# Editing a nanobody against a cobalamin-dependent protein

The target is a cobalamin-dependent protein from Streptomyces.

Target sequence: MSSYSVQSVRADRPEAPEPLAHTSVERGGHHVLVSSVSSDSHTWNLVFLQLLLEEMGHEVTNIGSCVPDDLLIEECRRLRPELVVISSVNGHGALDGARAVRRLRDEPDLRDLRIVIGGKLGVRGAEAGTYGPELMSAGFDAVFEDAAGVAEFRRYLTQAPRQALTAVGAR

Starting nanobody, numbered sequentially along the chain: QLQLVESGGGLVQAGGSMRLSCAASGSEDFEYSGWHRQAPGKQRELVAAILEEAGFVDDSVKGRFTISRDNTKNTVYLQMNSLKVEDTAVYYCARVVKRRGLSYIYWGQGTQVTVSS

Backbone model:
């Protein structure tokens, strides 16, 4: 398993010697954990988020699809990310996300994590945006639904790193 | 082996227009198609993408750039209007396919867009 063979592109594409994480975070980039919920096997949404975050200068750990709540907790504890992004597009994200975030908030050492969720969080027929208040009440710091949520998410990332980072970096 | 070929770049005067194309060598079900750019000395940034059924366009180019797709030609396009000098960059096409439950990103070779004042 080697990334050395990526030769089909010019030198200023993915031949950066290693993932963004190896370069120091010079522009205020932060460690972000990207995860699905336990019922969701989709991966394209996680890849899109990883690309977006890395291009904004963040270090990303993508733990993949079908992530059980226990695994999410273990990875948050092990990695101590500055932001957790949960993404689901299978229509069960509101239910599964609420359960997962409640579990995270119940852990004393993880209760202050910044945790957000986005995607297609419920079945067609529910009004867009109807899941936001419920998910905020369950413990998410922000909720980003549908395609319009991508621009909102980018704006949030600019603001959230400032808030979260005062605790981590000199914080 | 899947290949992505960008075309349509070059030199253009500020205020002008240009259309980039990204053709795939095979008929694939692409889950993601997007355009990224990298200006000298800067990190690569997302410019526009087809996400699910809707297009995303970065705020810096909103109203000037439009992304579209022609499934019959396996091609995704970036229409760039009212070009500015700060749009000068190498533009890369990225497209994602899912195989056996895993997502694979394919990148084109990059095409230079140079906007002169």
């Amino acid at each position: 398993m080697s990334s050395y063979s990526v030769q089909s592109v010019r030198a200023d594409r993915p031949e950066a010697p290693e993932p963004l994480a190896h370069t120091s975070v010079e522009r205020g980039g932060h460690h972000v954990l990207v995860s699905s919920v336990s019922s969701d096997s989709h991966t394209w949404n996680l890849v899109f988020l990883q690309l977006l975050l890395e291009e904004m200068g963040h270090e990303v750990t993508n733990i993949g699809s079908c992530v059980p709540d226990d695994l999410l907790i273990e990875e948050c504890r092990r990695l101590r990310p500055e932001l957790v992004v949960i993404s689901s597009v299978n229509g069960h994200g509101a239910l599964d996300g609420a359960r997962a975030v409640r579990r995270l908030r119940d852990e004393p050492d993880l209760r202050d994590l910044r945790i957000v969720i986005g995607g297609k969080l419920g079945v067609r027929g529910a009004e867009a945006g109807t899941y936001g208040p419920e998910l905020m009440s369950a413990g998410f710091d922000a909720v980003f639904e549908d395609a319009a949520g991508v621009a909102e998410f980018r704006r949030y990332l600019t603001q959230a790193p400032r808030q979260a980072l005062t605790a981590v970096g000199a914080r | 082996q899947l290949q992505l070929v960008e075309s349509g770049g070059g030199l253009v005067q500020a205020g002008g227009s240009m259309r980039l194309s990204c053709a795939a060598s095979g008929s694939e079900d692409f889950e993601y198609s997007g355009w990224h750019r990298q200006a000298p000395g800067k990190q690569r940034e997302l410019v526009a993408a087809i996400l699910e059924e809707a297009g995303f366009v970065d705020d810096s180019v909103k109203g000037r750039f439009t992304i579209s797709r022609d499934n019959t030609k396996n091609t995704v396009y970036l229409q760039m209007n009212s070009l500015k000098v700060e749009d000068t960059a190498v533009y890369y096409c990225a497209r994602v396919v899912k195989r056996r439950g895993l997502s694979y990103i394919y990148w084109g070779q990059g095409t230079q867009v140079t906007v002169s004042s």

All structures and binding outcomes here are computed predictions, not laboratory measurements.

## Round 1

Problem: The binder's Phe56, in CDR2, rests against target Val150, Ala151 and Arg154. What does tyrosine in place of Phe56 do?

Solution: Predicted binding is improved, and this variant becomes the parent, the design that further edits build on. The binder shifts, setting Tyr56 against target Phe48 and Val150. Binder Glu31 gains a hydrogen bond to target Thr43, and binder Tyr32 meets target Leu51, so the benefit may be spread across the interface.

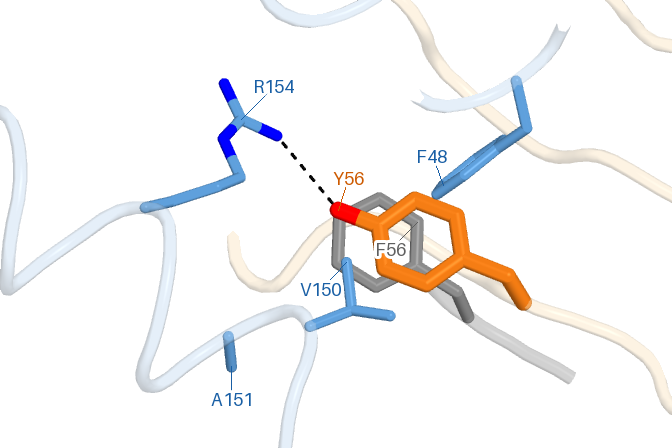
Tyrosine (orange) in place of Phe56 (gray), with target Phe48, Val150, Ala151 and Arg154 in blue. Only one of the repeated predictions is pictured each time, with dashes for its possible hydrogen bonds; the description keeps to bonds found in a majority of the models.

## Round 2

Problem: In CDR3, Ser103 touches target Tyr4. How does phenylalanine in place of Ser103 fare?

Solution: The variant is much less likely to bind, by the model, so the parent stays. No reliable binding arrangement emerges, perhaps because the ring needs more room than this position offers.

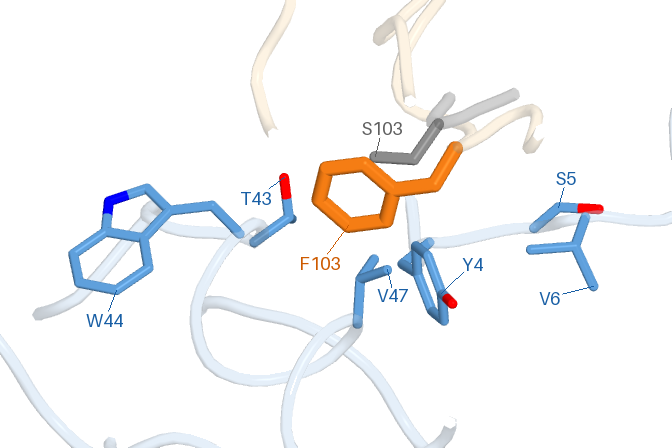
Phenylalanine in place of Ser103, overlaid on the parent's pose, with target Tyr4, Val6, Thr43 and Trp44.

## Round 3

Problem: Ile105, also in CDR3, lies against target Val9. What follows from phenylalanine in place of Ile105?

Solution: The edit is expected to reduce affinity sharply and is dropped. The binder's placement becomes uncertain. Both residues are hydrophobic, which suggests that size or shape is the difficulty.

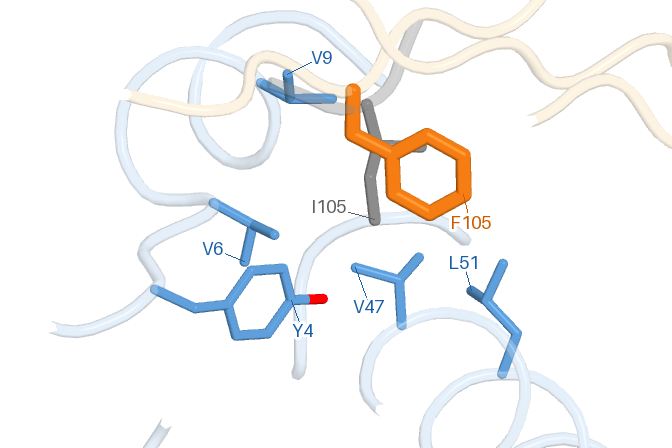
Phenylalanine in place of Ile105, overlaid on the parent's pose, with target Val6, Val9, Val47 and Leu51.

## Round 4

Problem: Leu102 of CDR3 has no consistent contact with the target. What happens with asparagine in place of Leu102?

Solution: Predicted binding is about the same, and the parent keeps leucine. Asparagine only grazes target Ser5, so this side chain probably contributes little, whether oily or polar.

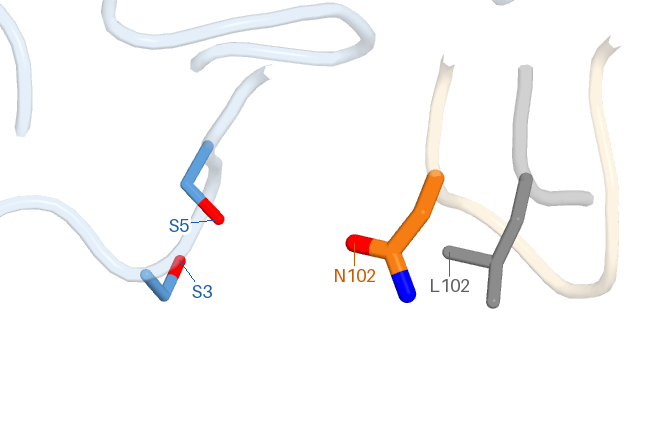
Asparagine in place of Leu102, with target Ser3 and Ser5.

## Round 5

Problem: The binder's Leu51, in CDR2, nestles against target Trp44 and Phe48. What is the effect of isoleucine in place of Leu51?

Solution: Predicted binding is greatly reduced, and leucine stays. The model cannot place this variant with confidence. Isoleucine branches closer to the backbone, which may spoil the fit against the two aromatic side chains.

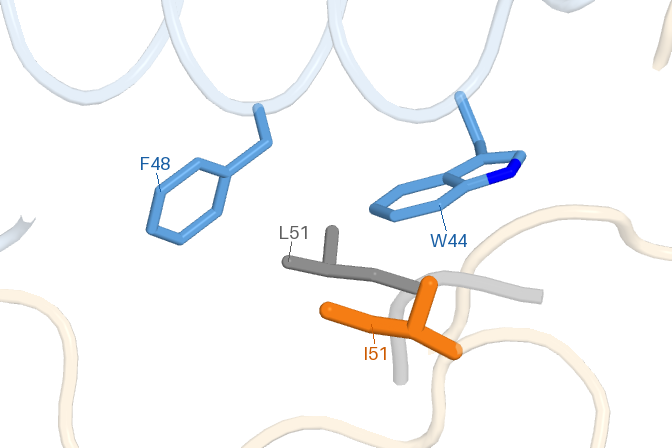
Isoleucine in place of binder Leu51, with target Trp44 and Phe48.

## Round 6

Problem: The parent's Ser103 still touches target Tyr4. What about alanine in place of Ser103?

Solution: Expected affinity is essentially unchanged, so serine is retained. Alanine contacts target Val6 and Thr43, and its backbone hydrogen-bonds to that of target Gln7. The serine hydroxyl seems dispensable in this parent.

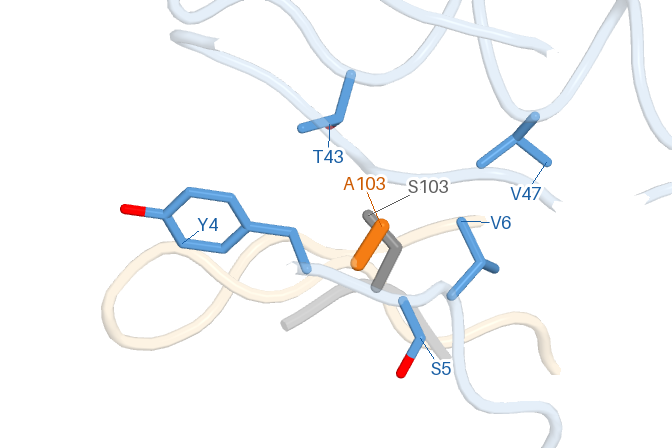
Alanine in place of Ser103, with target Tyr4, Val6 and Thr43.

## Round 7

Problem: At the same CDR3 position beside target Tyr4, what does histidine in place of Ser103 do?

Solution: By the model, this design is far less likely to bind, and it is set aside. It finds no dependable position on the target. Histidine is more polar than phenylalanine yet fares similarly, pointing to bulk as the likely problem.

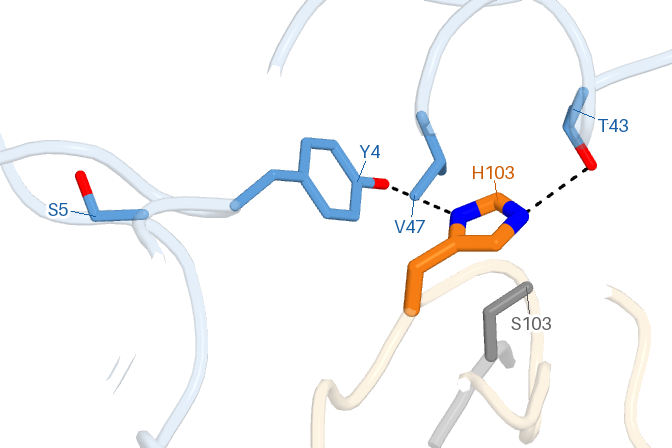
Histidine in place of Ser103, with target Tyr4, Ser5, Thr43 and Val47.

## Round 8

Problem: Tyr106 in CDR3 makes no lasting target contact. How does methionine in place of Tyr106 fare?

Solution: The edit is expected to enhance affinity greatly and is carried forward. Methionine makes no lasting contact either, but the binder repositions. The backbone of its Leu46 gains a hydrogen bond to target Arg154, while its Leu51 and Tyr56 reach target Ala147 and Ala151, respectively. The contacts that binder Glu31, Tyr32 and Tyr56 gained in round 1 are lost. The effect appears indirect, with the flexible side chain perhaps letting the binder settle differently.

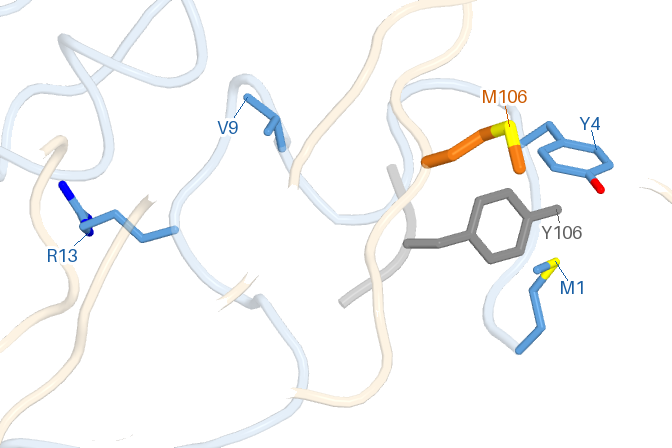
Methionine in place of Tyr106, with target Met1, Tyr4, Val9 and Arg13.

## Round 9

Problem: Asp58 of CDR2 forms a salt bridge with target Arg154. What comes of glycine in place of Asp58?

Solution: Predicted binding is strongly reduced, so aspartate remains. No convincing complex forms in the model. Glycine removes the charge and loosens the backbone, and either could be responsible.

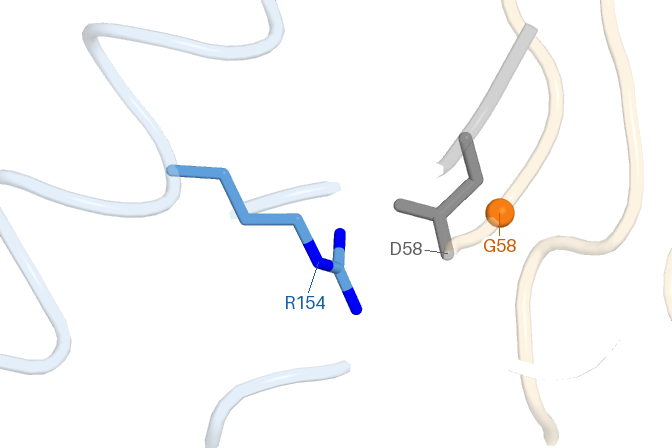
Glycine in place of Asp58, with target Arg154.

## Round 10

Problem: Glu31, in CDR1, leans on target Trp44. What happens with isoleucine in place of Glu31?

Solution: The model makes this variant much less likely to bind, and the parent stands. The binder shifts, although isoleucine still touches target Trp44. The contacts do not explain the loss.

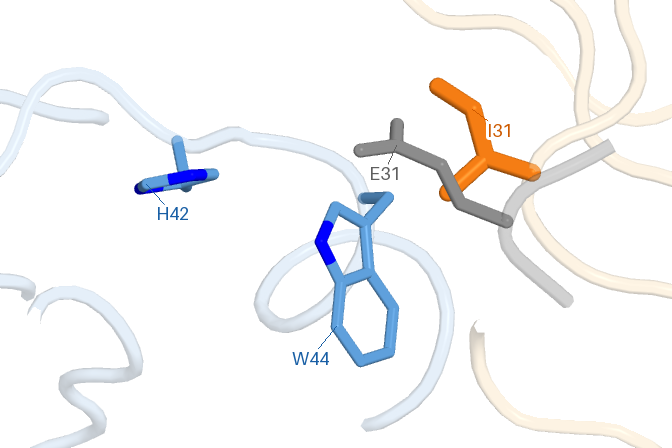
Isoleucine in place of Glu31, with target His42 and Trp44.

## Round 11

Problem: Binder Leu51 now contacts target Trp44, Phe48 and Ala147. How does tyrosine in place of Leu51 compare?

Solution: A large reduction in affinity is expected, and the edit is discarded. The variant has no well-defined placement. A ring could in principle stack with the target's aromatics, but this patch seems to prefer leucine's shape.

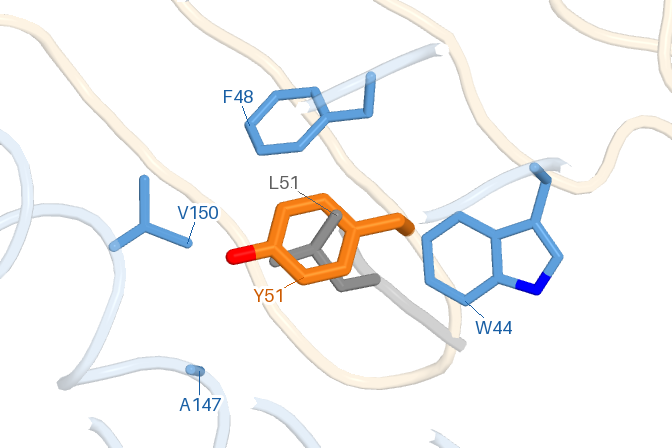
Tyrosine in place of binder Leu51, with target Trp44, Phe48, Ala147 and Val150.

## Round 12

Problem: Val96 of CDR3 sits against target Trp44. What does alanine in place of Val96 do?

Solution: Predicted binding is roughly unchanged, and valine is kept. Alanine touches target Val47 as the binder moves. Binder Gln3 meets target Ser2, and binder Tyr32 meets target Val47 and Leu51, while the contacts gained in round 8 disappear. These gains and losses may cancel.

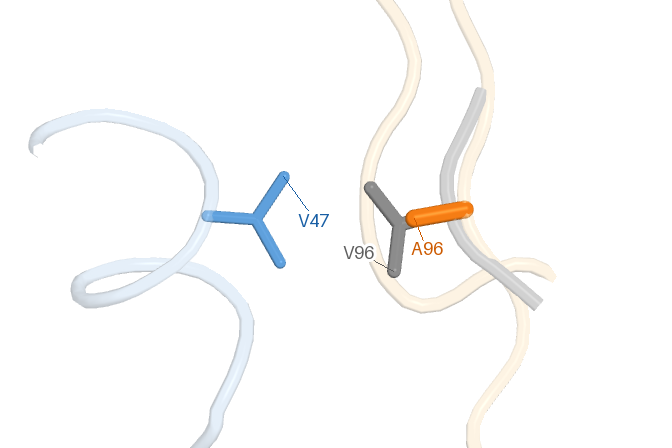
Alanine in place of Val96, with the parent overlaid on the variant's pose and target Val47 drawn.

## Round 13

Problem: The parent's Tyr56 lies against target Val150 and Ala151 and hydrogen-bonds to target Arg154. What follows from glutamate in place of Tyr56?

Solution: Binding becomes far less likely, by the model, so tyrosine stays. The predicted complex is unreliable. Glutamate might pair with the arginine, but it probably cannot replace a ring against the nonpolar valine and alanine.

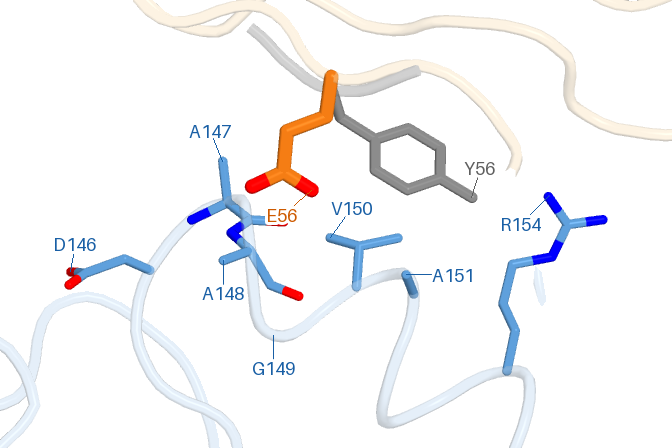
Glutamate in place of Tyr56, overlaid on the parent's pose, with target Ala147, Val150, Ala151 and Arg154.

## Round 14

Problem: With binder Leu51 still against target Trp44, Phe48 and Ala147, what is the effect of threonine in place of Leu51?

Solution: This edit is expected to reduce affinity severely and is not kept. The model settles on no trustworthy arrangement. Threonine is shorter and more polar, and together with isoleucine and tyrosine it suggests a need for both leucine's shape and its oiliness.

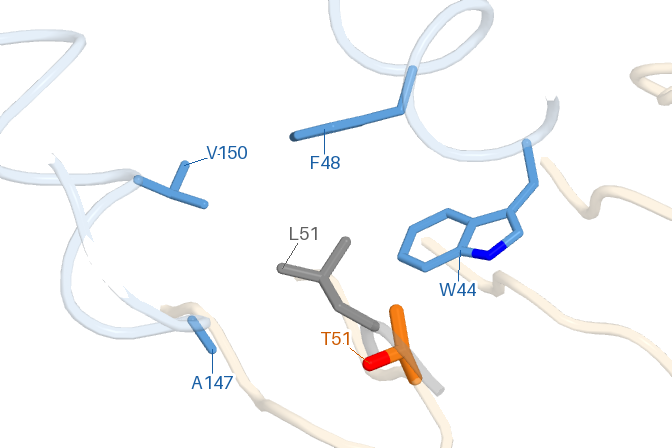
Threonine in place of binder Leu51, overlaid on the parent's pose, with target Trp44, Phe48, Ala147 and Val150.

## Round 15

Problem: Lys98 in CDR3 only brushes target Ser41. How does aspartate in place of Lys98 fare?

Solution: The variant is more likely to bind, by the model, and becomes the parent. Aspartate fits against target Thr43 and Trp44, hydrogen-bonding to both backbones and to the threonine side chain. The binder shifts, and its Leu51 leaves target Ala147. A carboxylate can accept hydrogen bonds from backbone amides exposed at the start of a helix, which plausibly explains the gain.

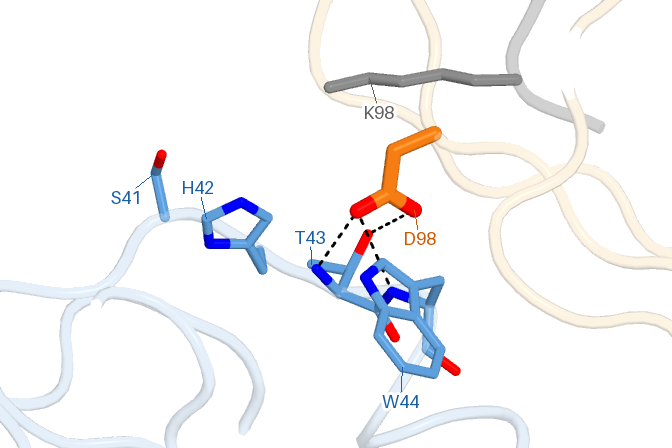
Aspartate in place of Lys98, with target Ser41, His42, Thr43 and Trp44.

## What this target wants from a binder

The best design carries tyrosine in place of Phe56, aspartate in place of Lys98 and methionine in place of Tyr106. Its predicted binding is greatly improved over the start, and its interface is modelled with confidence.

Final sequence: QLQLVESGGGLVQAGGSMRLSCAASGSEDFEYSGWHRQAPGKQRELVAAILEEAGYVDDSVKGRFTISRDNTKNTVYLQMNSLKVEDTAVYYCARVVDRRGLSYIMWGQGTQVTVSS

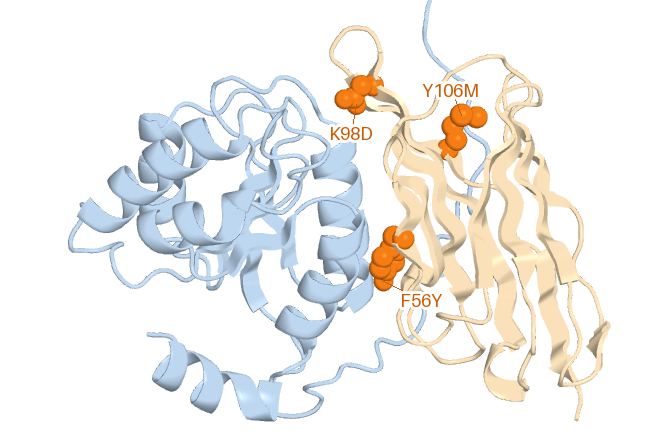
The final complex, with the target pale blue, the binder pale orange and side chains that differ from the start as orange spheres.

The predictions favor a binder that covers the target's Trp44 and Phe48 and engages the helix bearing Val150, Ala151 and Arg154. In CDR2, that means leucine at 51 against the aromatics, tyrosine at 56 for packing and a hydrogen bond, and aspartate at 58 for the salt bridge. In CDR1, glutamate is preferred to isoleucine at 31.

In CDR3, they favor aspartate at 98 beside target Thr43 and Trp44, a small residue at 103, isoleucine over phenylalanine at 105, and methionine at 106, which touches target Val6 in the final complex. Positions 96 and 102 each tolerate the one edit tried.

The framework adds modelled contacts that no edit tests. Binder His36 and Arg44 pair with target Glu55, binder Asp59 pairs with target Arg155, and binder Leu46 and Trp107 cover target Phe48 and Leu51, respectively.

The predictions argue against rings at binder positions 103 and 105, glutamate at 56, glycine at 58, and replacing the binder's Leu51, even with a residue as similar as isoleucine.